Client: How does a binder grip an exposed strand edge and a greasy helix surface ringed by charges? That is the problem on my target, the [ribosomal protein bS18]-alanine N-acetyltransferase from Betaproteobacteria.

Target: MSSVPSPIPQFEAAPPPVQKLYFYRMQATDISDVLAIENDVYPFPWTRGNFLDSINSGYETWILRDGSGALNGYFLLMPSVDDAHLLNITVHRDLQGQGIGLLLLDKAKAIAQERKLEAILLEVRPSNTRAEKIYRRYGFSRIGVRKGYYPAPNNQREDALVMKLAL

Starting nanobody: EVQLVESGGGLVQAGGSLRLSCAASGFTTSIDNAYWYRQAPGKEREWVAAIDKDGKTRYADSVKGRFTISRDNSKNTVYLQMNSLKPEDTAVYYCNVNNYEDPFPVYTYWGQGTQVTVSS

Consultant: All structures and binding changes here come from computation, not the lab. Numbering is sequential along each chain. The binder's CDR3 pairs backbones with target Q19 and L21, its CDR1 hydrogen-bonds to target D106, and its framework meets target L102 and nearby arginines.

Client: Binder D102, in CDR3, has no steady target contact. Does D102N hurt binding?

Consultant: Yes, predicted binding falls sharply, and no reliable pose emerges. The charge may matter indirectly, but the contacts don't explain the loss.

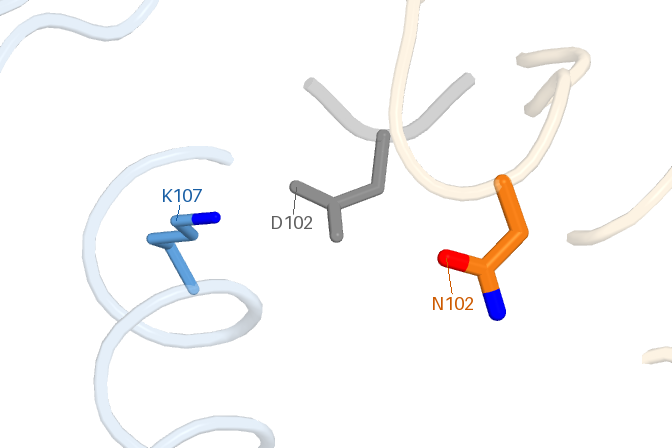
D102N is overlaid on the earlier pose near target K107, with the old side chain gray, the new orange and the target blue. The close-ups each come from a single predicted structure, whose polar contacts are dashed; some don't hold up in repeat predictions, and the text doesn't count them.

Client: Binder F104, in CDR3, rests against target Y22. True or false: F104D strengthens binding.

Consultant: True, predicted binding improves, and the change is kept. Aspartate still touches target Y22, so the ring seems dispensable, although binder V106 loses its packing on target L21. The contacts offer no clear cause for the gain.

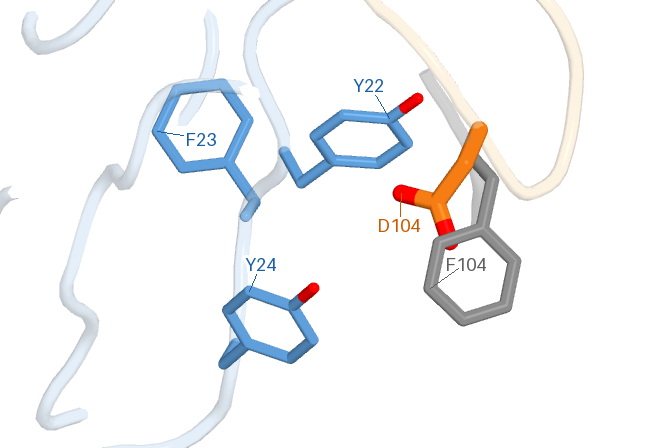
F104D is shown with target Y22, F23 and Y24.

Client: In CDR3, Y107 lies against target K20 and Y109 against target V18. Predict the outcome of Y107D with Y109R on complex formation.

Consultant: It is predicted to be strongly disfavoured, with no dependable pose. Replacing aromatic packing with charges may destabilize this stretch, but neither change is isolated.

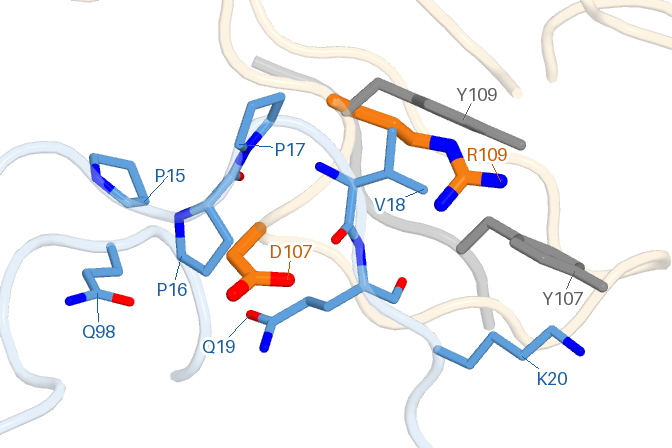
Y107D and Y109R are overlaid on the earlier pose beside target P15 through K20 and Q98.

Client: Binder Y100, in CDR3, touches target L103 and hydrogen-bonds to target D106. Does Y100Q hurt binding when joined by Y109N, at the contact with target V18?

Consultant: Yes, modelled binding is far weaker, and the binder's placement becomes uncertain. Small amides may cover these hydrophobic residues poorly, though either change could be responsible.

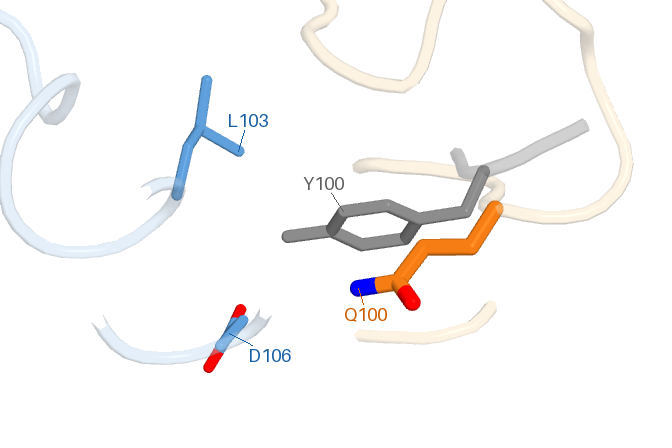
Y100Q is overlaid on the earlier pose with target L103 and D106.

Client: In CDR2, R58 contacts target Y138 and G139 but sits near the like charge of target K109. In CDR3, P105 lies on target K20 and Y22. True or false: R58Y with P105L strengthens binding.

Consultant: True, predicted binding improves, and both join F104D in the best design so far. Binder Y58 only grazes the target, while L105 keeps proline's partners. Binder D104 now pairs backbones with target F23 and forms a salt bridge with target K107, which also bonds to binder P103's backbone. Binder Y100 loses its contacts, and D104 leaves target Y22.

Relief of charge repulsion or a loop freed from proline's constraint could each explain the gain.

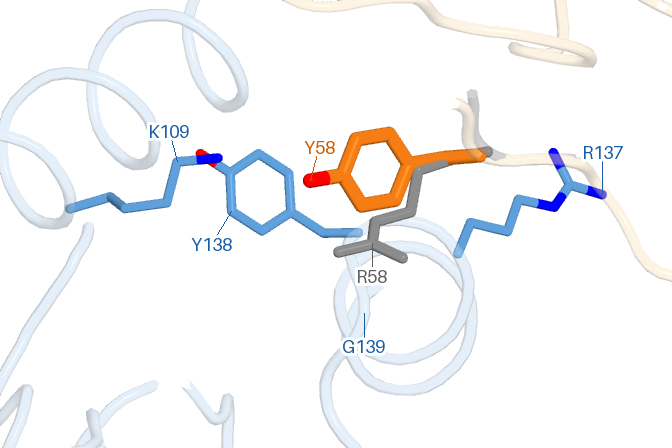
R58Y is shown with target K109, R137, Y138 and G139.

Client: Binder N98, in CDR3, touches target L103, and binder Y109 still meets target V18. What do N98D and Y109R do to complex formation?

Consultant: It is predicted to be heavily disfavoured, leaving no trustworthy pose. A new acid beside target L103 and D106 could face both burial and repulsion, but the arginine may contribute too.

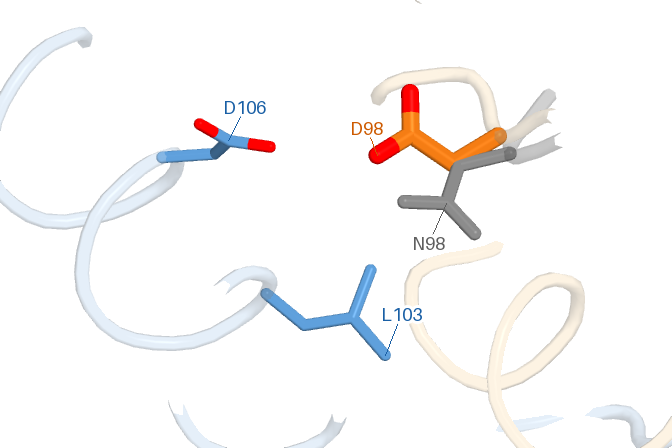
N98D is overlaid on the earlier pose with target L103 and D106.

Client: Binder Y58 brushes target K109, R137 and Y138. Binder V106 pairs backbones with target L21 and nestles against target L21 and L103. Does Y58W with V106R hurt binding?

Consultant: Yes, severely in the prediction, and no clear arrangement remains. Arginine probably fits badly between the leucines, though tryptophan's effect can't be separated.

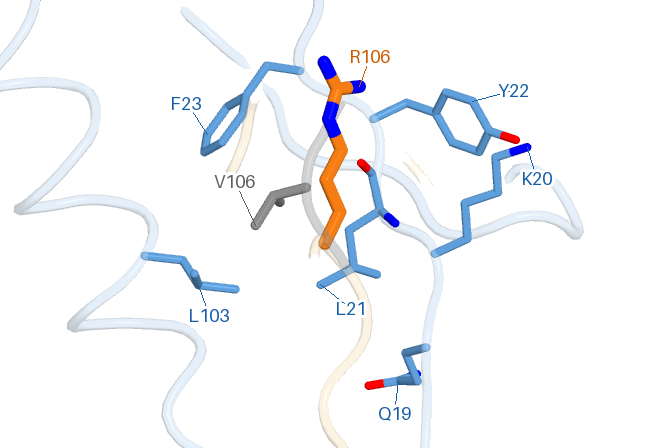
V106R is overlaid on the earlier pose with target Q19 through F23 and L103.

Client: In CDR1, Y35 covers target L102 and hydrogen-bonds to target D106. Binder Y109 rests on target V18. True or false: Y35F with Y109W strengthens binding.

Consultant: False; computed binding is much weaker, with no settled pose. Phenylalanine lacks the hydroxyl that bonds to the aspartate, a plausible cost, but tryptophan's bulk could also interfere.

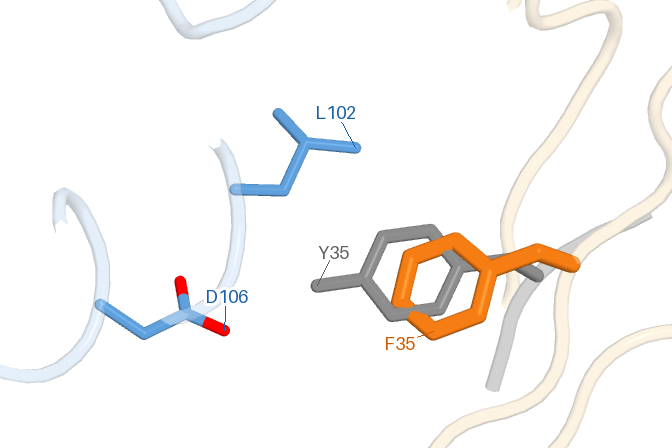
Y35F is shown with target L102 and D106.

Client: Binder L105 sits on target K20 and Y22, and binder Y109 on target V18. Predict the outcome of L105Y with Y109G.

Consultant: Complex formation is predicted to be about unaffected, so neither is kept. Binder Y105 holds the same partners, while G109 only skims the target. Binder V2 and L4 now reach target V18, and binder Y94 replaces R45 on target P15, though the bonds from binder Y35 to target D106 and binder E44 to target R130 disappear.

The framework may be compensating. Evidently neither the ring at binder 109 nor that Y35 bond is always required.

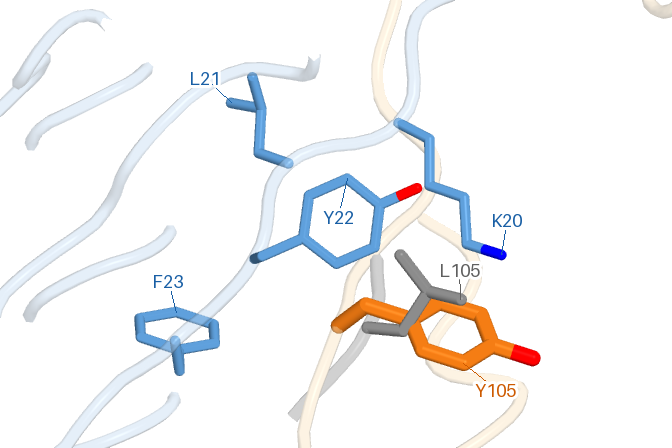
L105Y is shown with target K20, L21, Y22 and F23.

Client: In CDR1, S30 has no lasting contact, while binder L105 meets target K20 and Y22. Does S30P with L105V hurt binding?

Consultant: No, it is predicted to help, and both are carried forward. Proline makes no steady contact, valine keeps leucine's partners, and binder E101 gains a salt bridge with target K20. Valine's preference for strands may steady the pairing, or proline may stiffen CDR1.

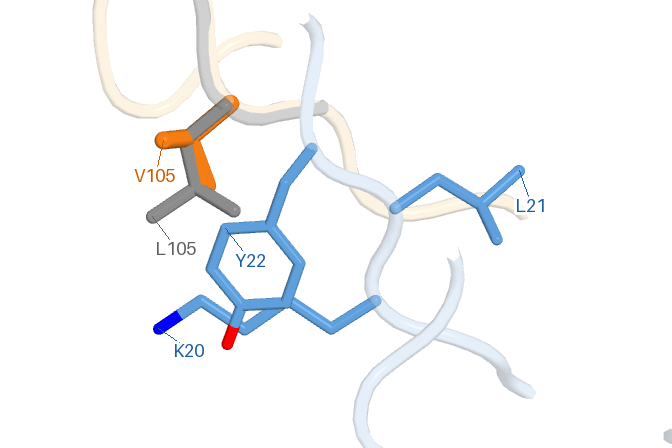
L105V is shown with target K20, L21 and Y22.

Client: Binder Y35 engages target L102 and D106, and binder V106 sits against target L21 and L103. True or false: Y35F with V106L strengthens binding.

Consultant: False; predicted binding drops steeply, and the pose is unresolved. Both variants containing Y35F fare badly, which suggests the hydroxyl matters without proving it. Leucine may also be too long for valine's niche.

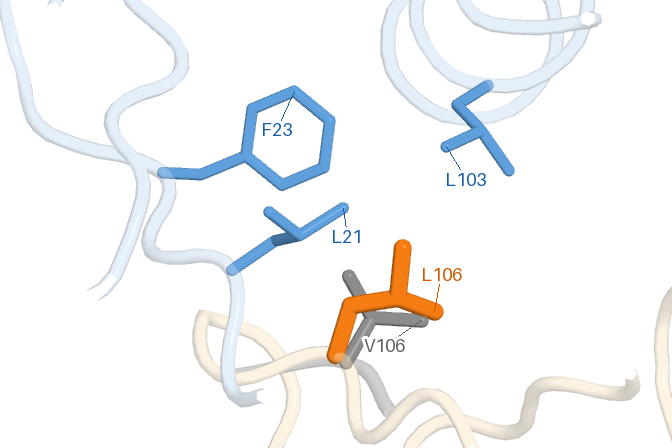
V106L is shown with target L21, F23 and L103.

Client: Binder V105 rests on target K20 and Y22. Binder T108, in CDR3, pairs backbones with target Q19 and touches target L103. How do V105T and T108R affect complex formation?

Consultant: It is predicted to be disfavoured. Threonine keeps valine's partners, and arginine adds hydrogen bonds to target Q19 and Q98 and packing on target L21 and I100. However, binder E46 and W47 lose their bonds to target R137, W47 leaves target L102, and binder D32 nears the like charge of target D106. The long side chain may gain locally while displacing the framework.

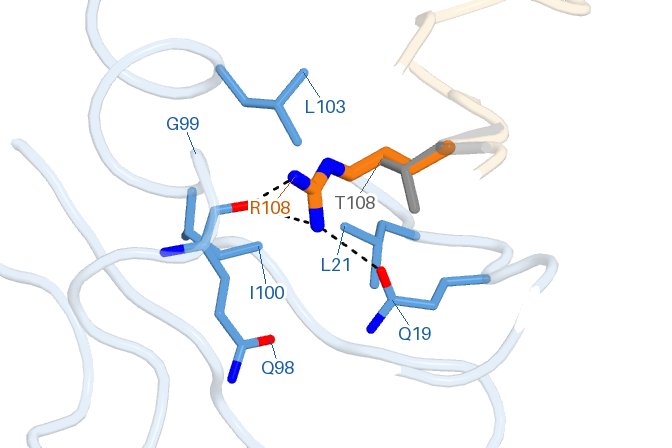
T108R is shown with target Q19, L21, Q98, G99, I100 and L103.

Client: Binder P103 bonds through its backbone to target K107, and binder T108 meets target Q19 and L103. Does P103L with T108I hurt binding?

Consultant: Yes, the predicted loss is large. Both backbone bonds survive, and isoleucine adds packing on target L21. Yet binder W47 again loses target L102 and its bond to target R137, and binder A60 leaves that arginine. Extra bulk at 108 may tilt the binder, though losing proline could matter too.

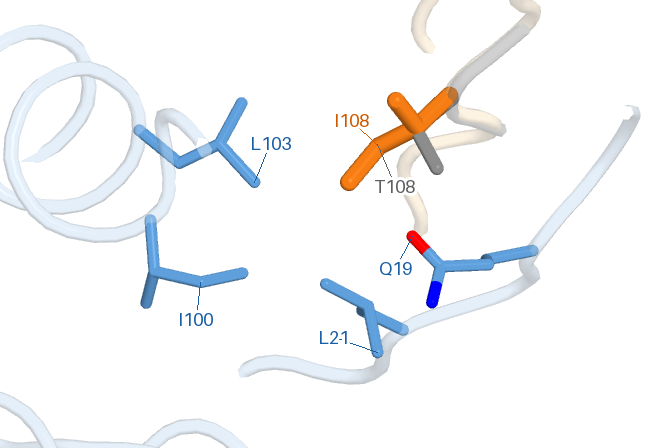
T108I is shown with target Q19, L21, I100 and L103.

Client: Binder D102 still has no steady partner, and binder T108 contacts target Q19 and L103. True or false: D102S with T108S strengthens binding.

Consultant: False; predicted binding is essentially unchanged, and neither is kept. Binder S108 retains the backbone pairing but loses target L103, suggesting threonine's methyl adds little. Binder S102 stays free, so lost charge alone seems not to explain D102N.

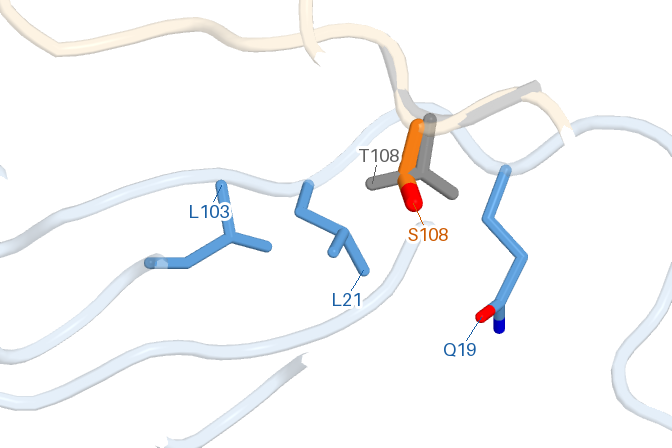
T108S is shown with target Q19, L21 and L103.

Client: Binder Y58 now leans on target Y138, and binder V106 on target L21 and L103. Predict the outcome of Y58D with V106Y.

Consultant: Complex formation is predicted to be strongly disfavoured, without a credible pose. Tyrosine may overcrowd the leucines, consistent with the other larger replacements at 106, although each comes with another change.

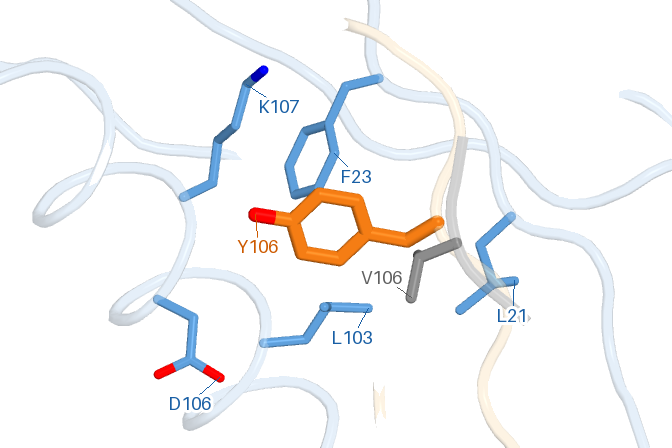
V106Y is shown with target L21, F23, L103, D106 and K107.

Client: Which design comes out best?

Consultant: The one carrying S30P, R58Y, F104D and P105V, whose predicted binding is far better than the start's, with a confidently modelled interface.

Its sequence: EVQLVESGGGLVQAGGSLRLSCAASGFTTPIDNAYWYRQAPGKEREWVAAIDKDGKTYYADSVKGRFTISRDNSKNTVYLQMNSLKPEDTAVYYCNVNNYEDPDVVYTYWGQGTQVTVSS

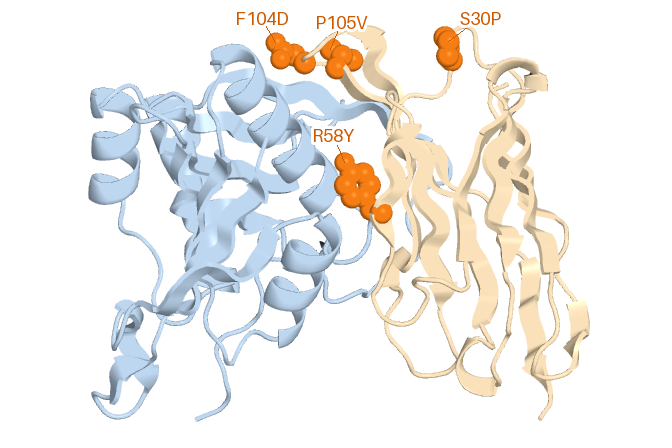
The final complex shows the target in pale blue and the binder in pale orange, with side chains that differ from the start as orange spheres.

Client: So what does this target want from a binder?

Consultant: The predictions favour a CDR3 that extends the target's sheet, with binder 104, 106 and 108 pairing with target F23, L21 and Q19. They favour aspartate at 104 near target K107, valine at 105 and 106, and small threonine or serine at 108, with binder E101 meeting target K20.

On the helices, they favour keeping binder Y35 against target L102 and D106, binder W47 against target L102, R137 and Y138, and framework acids opposite the target's arginines. Neutral tyrosine appears to suit binder 58.

They argue against bulk at binder 106 or 108, acids at 98 or 107, and asparagine at 102, though only that last change is isolated. Added local contacts are not expected to help when the framework loses its hold.